Side-chain swaps in a minibinder against HxsD

The target was HxsD, a His-Xaa-Ser system protein from Pseudomonas, and the sequence used may represent a single domain of it. The site was a mostly helical stretch and the loop after it, near the C-terminus, with charged and polar residues at one end and a largely nonpolar surface at the other.

Target sequence: MNWPVIMHVCEAAYPLGVVQRAAYSLADTLAIEVSVETGQVKLSIFPSQDQLTLPSARVRPLVMHHLNDFALRNHINRETAGLREVLARAALTGCGLPQ

The binder had 94 residues and met the site with its second and third helices.

Starting binder sequence: SVEEGLEKIREKFKEAQKKQAERAKGLPPSVREYFVEILAEVGEGIEANIAKIKNAKDPEERERALKKLSEVVDFLIETLEIFLNKILEYVKEN

This is the structural model for those sequences.
């Protein structure tokens, strides 16, 4: 037994929101405590249940996979924010009829 | 008729949405979810405008609003295509 698994990730690459979304996505398997330290985000990782089918050696790769997935989504959100605003404004003004 | 025009608009957007969602299936899960959320939000906006037109009483106002909505939906479909292409390109490079 080697819990908790402790991970530190750079806050610049993995902002708190990214880490929290990744943690939520894994909640069925892993209970992840998230805290912010100077320039870093600390993950303290526990099993969600008393019996975990996931080998402990697979925990870090699994968490990194989810972190990278949500980091990519976050970057894309930033790069597409202007287009998203254009879409939202056009849909709201729509047919020109008042509410 | 205005009712026929509204249904054509709805069908046009649904067809575009289906094609765009299919293209999005190759994206990483959280990125696909992001795009699908945007598709759904735009679709909700379109349905809200359809409802406004259906409830408008002035026939000339309804015809102008129908024409305007058709133009906006064409713009939305085109802009969503640009949006999707940008996402696909970025994922390919990373």
């Amino acid at each position: 037994m080697n819990w908790p698994v402790i991970m530190h990730v750079c806050e610049a690459a993995y902002p708190l929101g990214v880490v929290q979304r990744a943690a939520y996505s894994l909640a069925d398997t892993l209970a992840i405590e998230v805290s912010v330290e100077t320039g870093q985000v600390k993950l303290s990782i526990f099993p969600s249940q008393d019996q975990l089918t996931l080998p402990s050696a697979r925990v870090r790769p699994l968490v990194m996979h989810h972190l990278n997935d949500f980091a990519l989504r976050n970057h894309i959100n930033r790069e597409t924010a202007g287009l998203r605003e254009v879409l939202a404004r056009a849909a709201l003004t729509g047919c020109g009829l008042p509410q | 008729s205005v009712e026929e025009g509204l249904e054509k608009i709805r069908e046009k957007f649904k067809e575009a949405q289906k094609k765009q969602a299919e293209r999005a299936k190759g994206l990483p899960p959280s990125v696909r979810e992001y795009f699908v959320e945007i598709l759904a939000e735009v679709g909700e906006g379109i349905e809200a405008n359809i409802a406004k037109i259906k409830n408008a009483k002035d026939p000339e106002e309804r015809e102008r609003a129908l024409k305007k909505l058709s133009e906006v939906v064409d713009f939305l479909i085109e802009t969503l295509e640009i949006f999707l292409n940008k996402i696909l390109e970025y994922v390919k490079e990373n």

All structures and binding changes described here were computed, and none was observed in an experiment. Each trial made one swap in the parent sequence, meaning the best design up to that point.

The first trial changed binder Ser30, in the second helix, to Ala. The serine hydrogen-bonded to target Asp69, lay against Phe70 and Arg73, and made backbone hydrogen bonds to Asp69 and Arg73. The swap was predicted to boost binding and entered the parent sequence. Alanine kept the backbone bonds and packed against all three residues. The hydroxyl was apparently dispensable, and a small, helix-favoring side chain may have suited this close approach better.

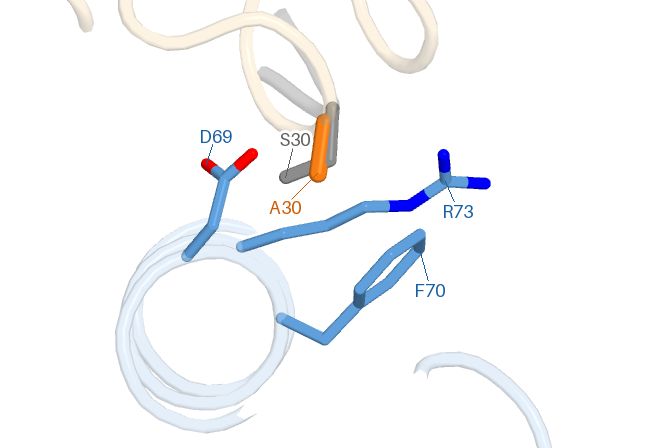
Binder Ser30 to Ala beside target Asp69, Phe70 and Arg73, with the old side chain in gray, the new one in orange and target residues in blue. Throughout, dashed lines are the polar contacts of just the one model drawn; the discussion ignores those that don't recur across predictions.

In the third helix, binder Leu80, which rested on target Leu87, was swapped to Trp. Computed binding went down, so leucine stayed. Tryptophan still touched only Leu87, while binder Val42 gained contact with target Ala91. The large ring may have disturbed the binder's own packing without covering more of the target.

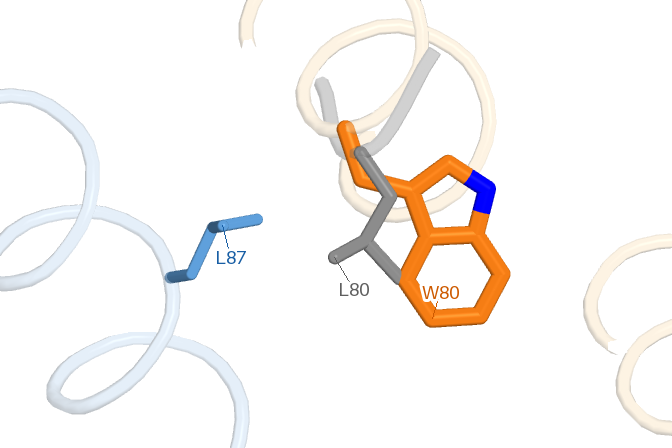
Binder Leu80 to Trp, with target Leu87.

Next came Glu33 to Tyr in the binder's second helix, where the glutamate formed a salt bridge with target Arg73. The calculation disfavored this swap, and it was dropped. Tyrosine only grazed Arg73. A bulky neutral ring was probably a poor replacement for a negative charge beside the arginine.

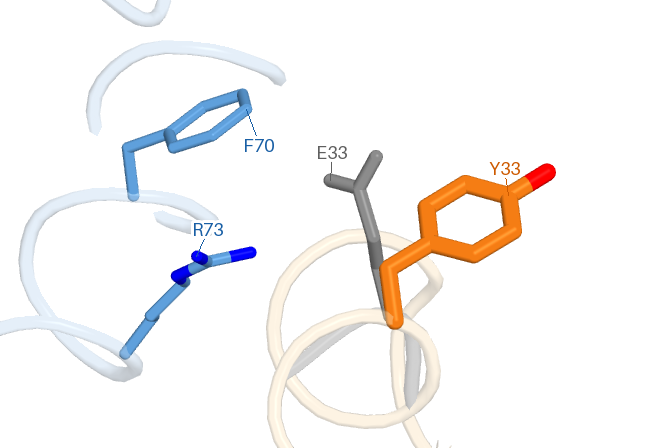
Binder Glu33 to Tyr, near target Phe70 and Arg73.

Binder Val31, also in the second helix, sat against target Leu72, Arg73 and Ile76 and was changed to Leu. The variant was predicted to bind far worse and was discarded. Leucine touched the same residues, and binder Tyr90 lost contact with target Glu79. These contacts hardly explained so large a drop, though the longer side chain may have crowded a space sized for valine.

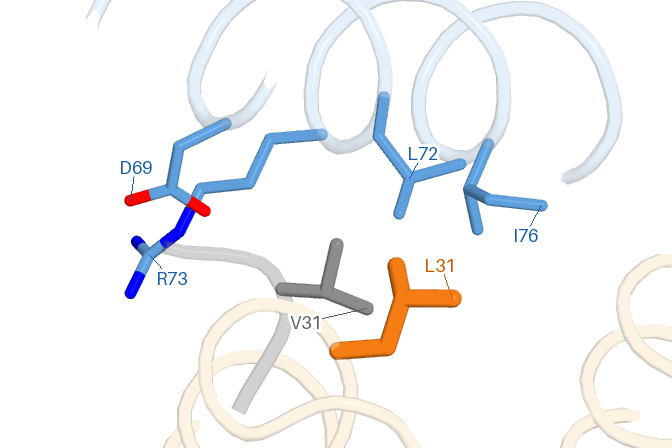
Binder Val31 to Leu, among target Asp69, Leu72, Arg73 and Ile76.

The swap of binder Lys86 to Arg altered a third-helix residue that leaned on target Leu83. Computed binding held about level, and the parent sequence was unchanged. Arginine leaned on the same leucine, suggesting that either long, positive side chain could supply this contact.

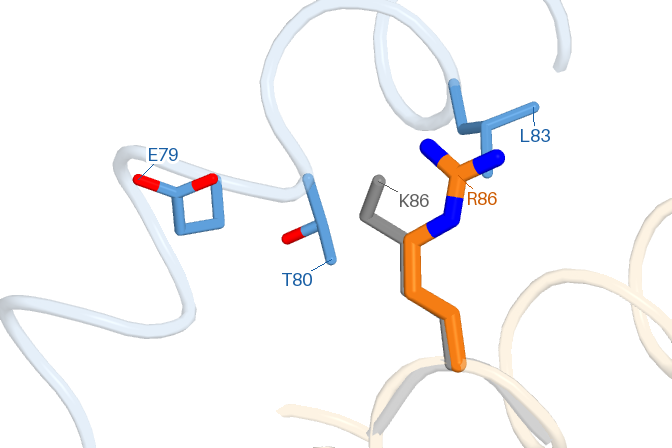
Binder Lys86 to Arg, near target Glu79, Thr80 and Leu83.

Binder Gln20, in the first helix, had no lasting contact with the target and was swapped to Leu. The calculation showed no real preference, so glutamine remained. Leucine did not engage the target either, which probably explained the indifference.

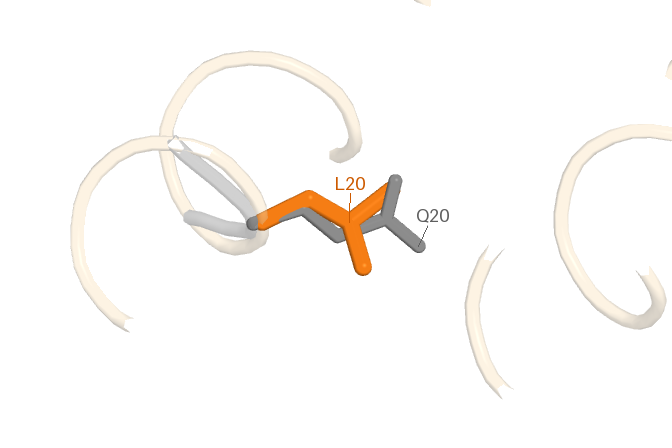
Binder Gln20 to Leu, with no target residue close enough to draw.

The following trial took binder Phe83 to Tyr. This third-helix ring packed against target Thr80, Leu83, Arg84 and Leu87. The swap was predicted to diminish binding sharply and was not kept. Tyrosine held those contacts and added a hydrogen bond to Thr80, but binder Tyr34 lost both its own bond to Thr80 and its contact with target Ile76. Binder Ala30 also lost its backbone bond to target Asp69. The added hydroxyl seemed to compete with Tyr34 and unsettle that end of the interface.

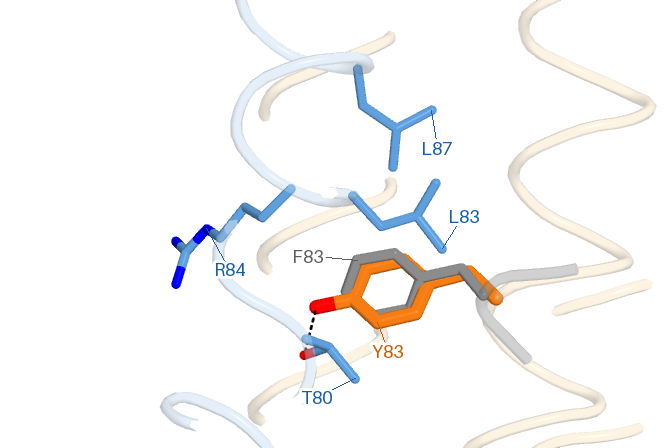
Binder Phe83 to Tyr, against target Thr80, Leu83, Arg84 and Leu87.

Toward the other end of the site, binder Asn49 was changed to Met. From the second helix, the asparagine hydrogen-bonded to the backbone of target Ala91 and Cys95 and also packed against Cys95. The variant was a poorer predicted binder and was set aside. Methionine touched Ala91, Gly94 and Cys95 without those bonds, and binder Lys52 and Ile53 slipped off Cys95. Backbone groups exposed where a helix ends need polar partners, which an amide could likely provide and methionine could not.

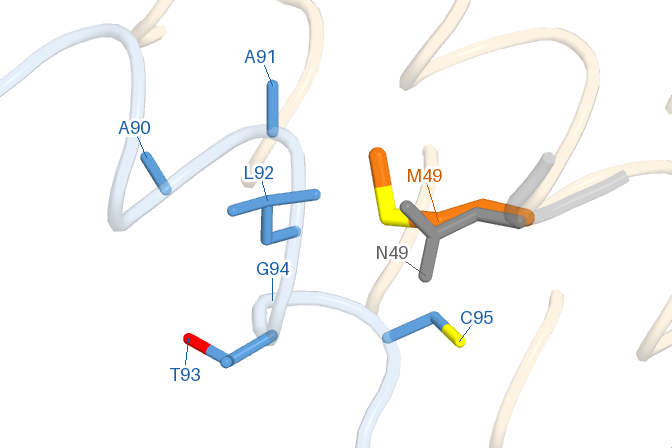
Binder Asn49 to Met, along target Ala90 through Cys95.

Binder Tyr90, late in the third helix, was swapped to Leu. In the parent sequence it lay on target His75, Ile76 and Glu79 and hydrogen-bonded to Glu79. Computed binding went up, and Leu90 joined Ala30 in the parent sequence. Leucine kept contact with Ile76 and Glu79 but gave up His75 and the hydrogen bond. Farther away, binder Ala65 and Leu69 gained contact with target Cys95. Removing the rigid ring may have let the whole helix settle more evenly.

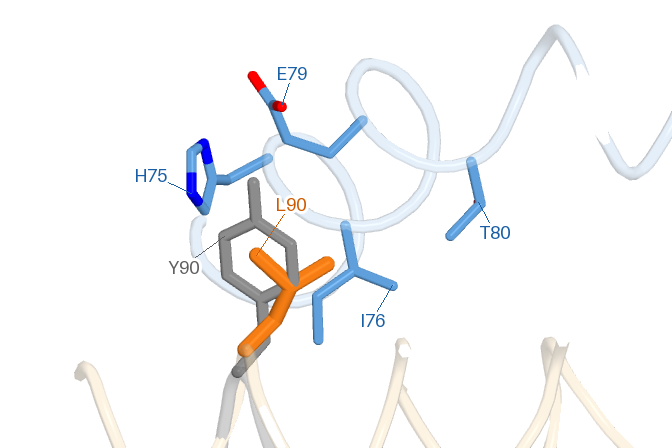
Binder Tyr90 to Leu, near target His75, Ile76, Glu79 and Thr80.

The new binder Leu90, resting on target Ile76 and Glu79, was then changed to Phe. This variant was predicted to bind worse, and leucine was retained. Phenylalanine additionally reached target Leu72 and His75. At the distant loop, however, binder Lys52 lost its hydrogen bond to the target's Leu97 backbone and its contact with Pro98, and binder Ala65 left target Cys95. A ring here, with or without a hydroxyl, appeared to compromise the fit elsewhere.

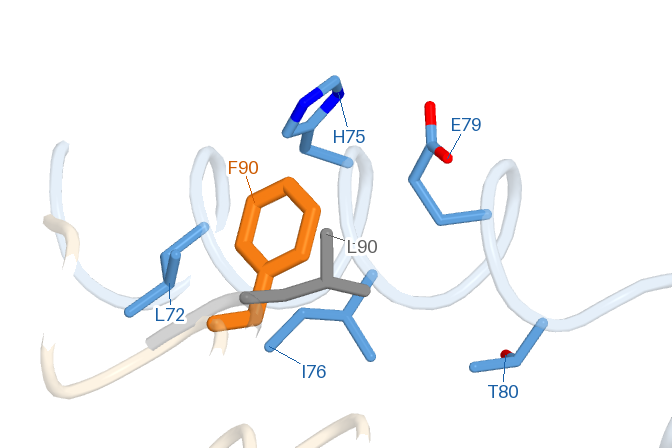
Binder Leu90 to Phe, with target Leu72, His75, Ile76, Glu79 and Thr80.

Binder Val72 to Thr changed a third-helix residue packed on target Ala90 and Gly94. Predicted binding was essentially unaltered, and valine stayed. Threonine, similar in shape, kept both contacts and hydrogen-bonded to the Gly94 backbone. That bond may only have repaid the cost of taking a hydroxyl out of water.

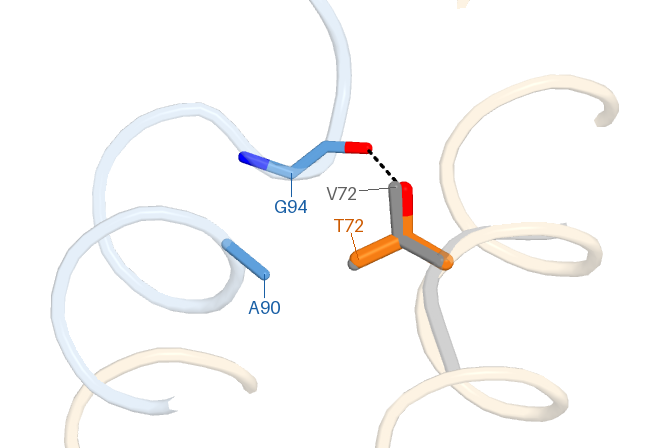
Binder Val72 to Thr, facing target Ala90 and Gly94.

Another trial at binder Phe83, which covered target Thr80, Leu83, Arg84 and Leu87, changed it to Leu. The calculation neither favored nor disfavored the swap, so phenylalanine was kept. Leucine reached only Thr80 and Leu83, while binder Tyr34 picked up contact with Arg84. A smaller nonpolar group seemed sufficient, consistent with the hydroxyl having caused the trouble with tyrosine.

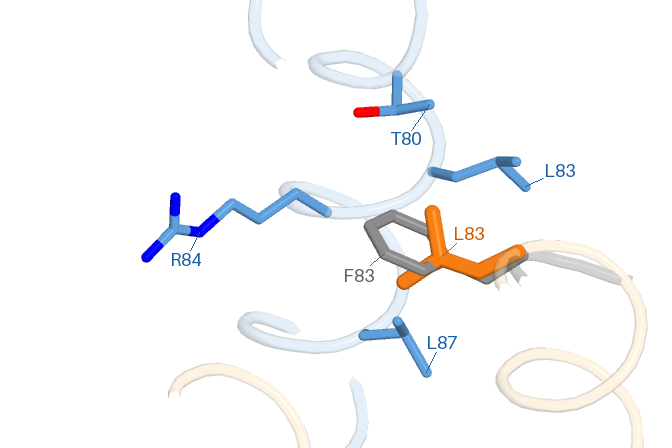
Binder Phe83 to Leu, beside target Thr80, Leu83, Arg84 and Leu87.

Binder Tyr34 was next swapped to His. Reaching from the second helix, the tyrosine packed on target Arg73, Ile76 and Asn77 and hydrogen-bonded to Asn77 and Thr80. Computed binding fell steeply, and the swap was rejected. Histidine preserved the interactions with Arg73 and Asn77 but lost Ile76 and Thr80. It was probably too short and polar to cover the isoleucine and reach the threonine.

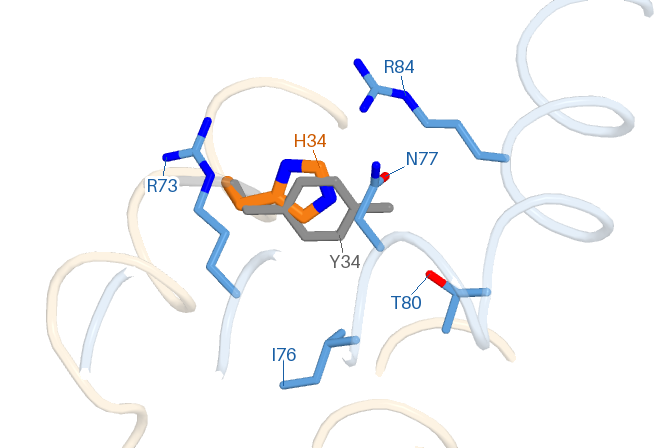
Binder Tyr34 to His, with target Arg73, Ile76, Asn77, Thr80 and Arg84.

Binder Glu33, a salt-bridge partner of target Arg73, was changed to Asp. The variant was a comparable predicted binder and did not replace the parent sequence. Aspartate scarcely reached Arg73, so the direct bridge appeared dispensable. Its advantage over tyrosine may have come from retaining the negative charge or from being small.

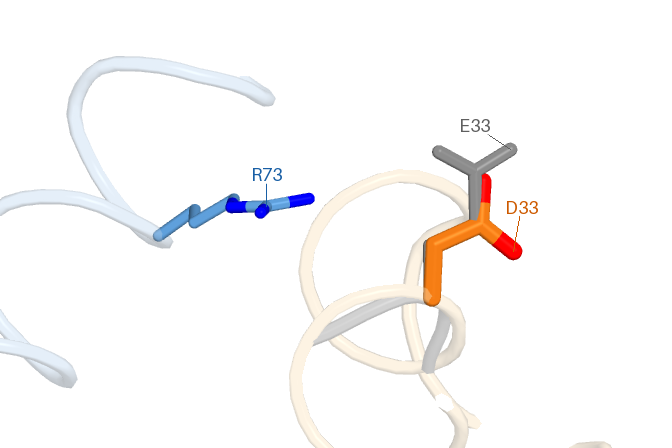
Binder Glu33 to Asp, next to target Arg73.

In the first helix, binder Glu3, which made no consistent target contact, was swapped to Asp. Computed binding barely moved, and glutamate remained. Aspartate likewise stayed clear of the target, so little effect was to be expected.

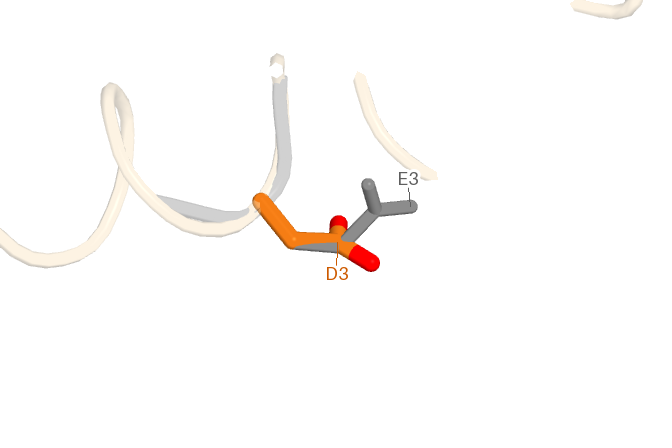
Binder Glu3 to Asp, with no target residue near enough to show.

Binder Leu90, in contact with target Ile76 and Glu79, was also changed to Gln. The variant was predicted to bind about as well, and leucine kept its place. Glutamine preserved both contacts and added a hydrogen bond to target His75. Taken with the aromatic variants, this suggested that moderate size and flexibility mattered more here than polarity.

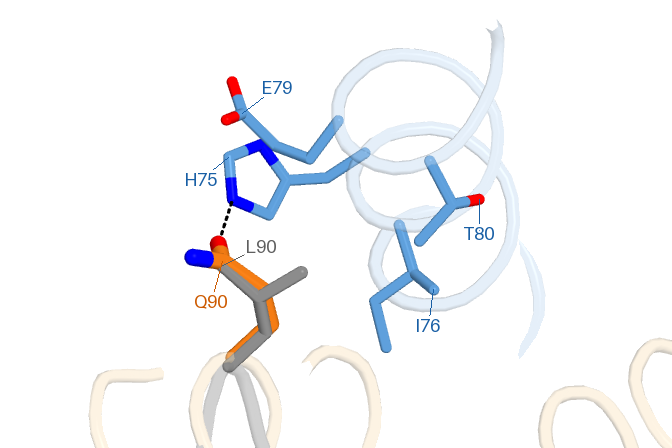
Binder Leu90 to Gln, beside target His75, Ile76, Glu79 and Thr80.

The swap of binder Ala65 to Gly concerned a third-helix residue touching target Cys95 and Leu97. It made no appreciable difference to predicted binding and was not adopted. Glycine merely brushed those loop residues, implying that the methyl group had contributed little.

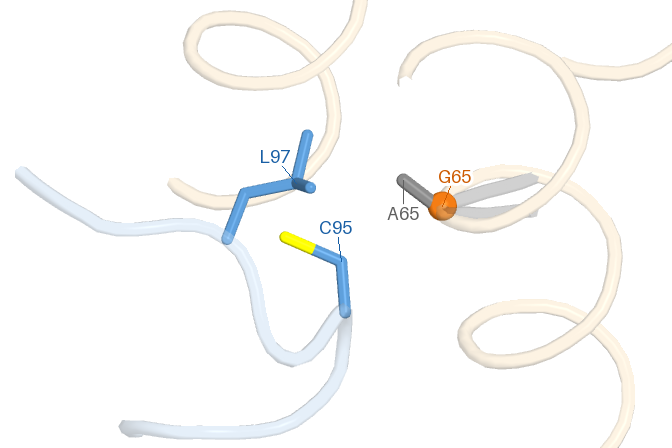
Binder Ala65 to Gly, near target Cys95 and Leu97.

Binder Tyr34, with its ring on target Arg73, Ile76 and Asn77 and its hydrogen bonds to Asn77 and Thr80, was then changed to Asp. The calculation strongly disfavored the swap, and tyrosine stayed. Aspartate formed salt bridges with target Arg73 and Arg84 but lost Ile76, Asn77 and Thr80. Meanwhile, binder Glu37 and Glu41 lost their respective bridges to those arginines. The new charge seemed simply to displace existing pairs while sacrificing, as histidine had, the reach of tyrosine.

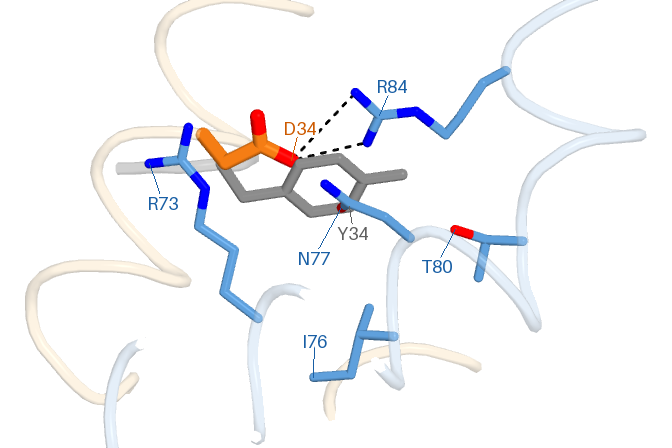
Binder Tyr34 to Asp, among target Arg73, Ile76, Asn77, Thr80 and Arg84.

Binder Thr79, which touched target Leu87 from the third helix, was swapped to Arg. Computed binding stayed much the same, and threonine was retained. Arginine only skimmed target Leu83, Val86 and Leu87, and binder Lys86 gained contact with Leu83. The position probably lay near enough to the edge for a long, charged side chain to escape toward water.

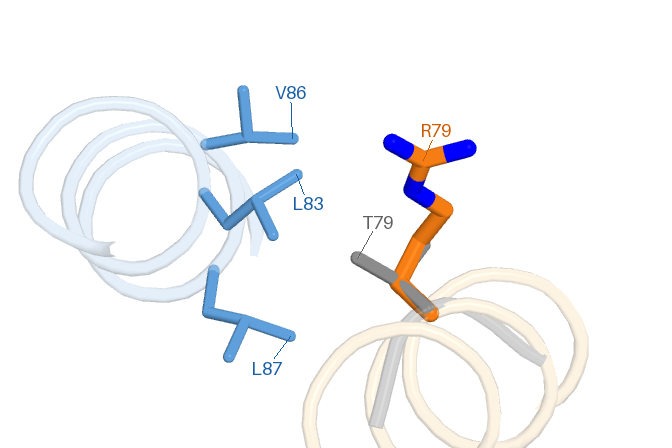
Binder Thr79 to Arg, near target Leu83, Val86 and Leu87.

The best design overall carried Ser30 to Ala and Tyr90 to Leu. It was predicted to bind far better than the starting design, and its interface was modelled with confidence.

Final binder sequence: SVEEGLEKIREKFKEAQKKQAERAKGLPPAVREYFVEILAEVGEGIEANIAKIKNAKDPEERERALKKLSEVVDFLIETLEIFLNKILELVKEN

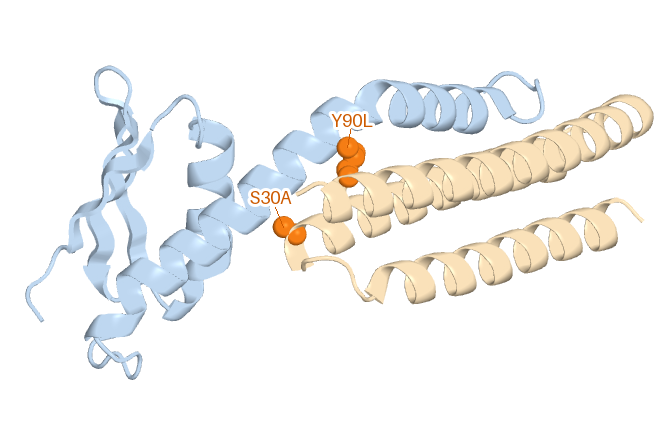
The whole final complex, with the target in pale blue, the binder in pale orange and the side chains that differ from the start as orange spheres.

The predictions favored a close fit along this target's helical surface. Near target Asp69 through Ile76, they preferred small nonpolar binder residues, Ala30 and Val31. Binder Tyr34 appeared central, covering target Ile76 while bonding to Asn77 and Thr80. Acidic binder residues at 33, 37 and 41 complemented target Arg73 and Arg84, with Glu or Asp acceptable at 33. The patch around target Leu83 and Leu87 suited Leu at binder position 80 and Phe or Leu at 83. Binder position 90 did best with a medium, nonaromatic side chain such as Leu or Gln, and Asn49 supplied a polar partner for the target backbone at Ala91 and Cys95.

The predictions argued against extra bulk at binder positions 31 and 80, rings at 33 and 90, tyrosine at 83, shorter polar replacements for Tyr34 and a nonpolar replacement for Asn49. New hydrogen bonds or salt bridges brought no predicted gain when they displaced those a neighbor already made.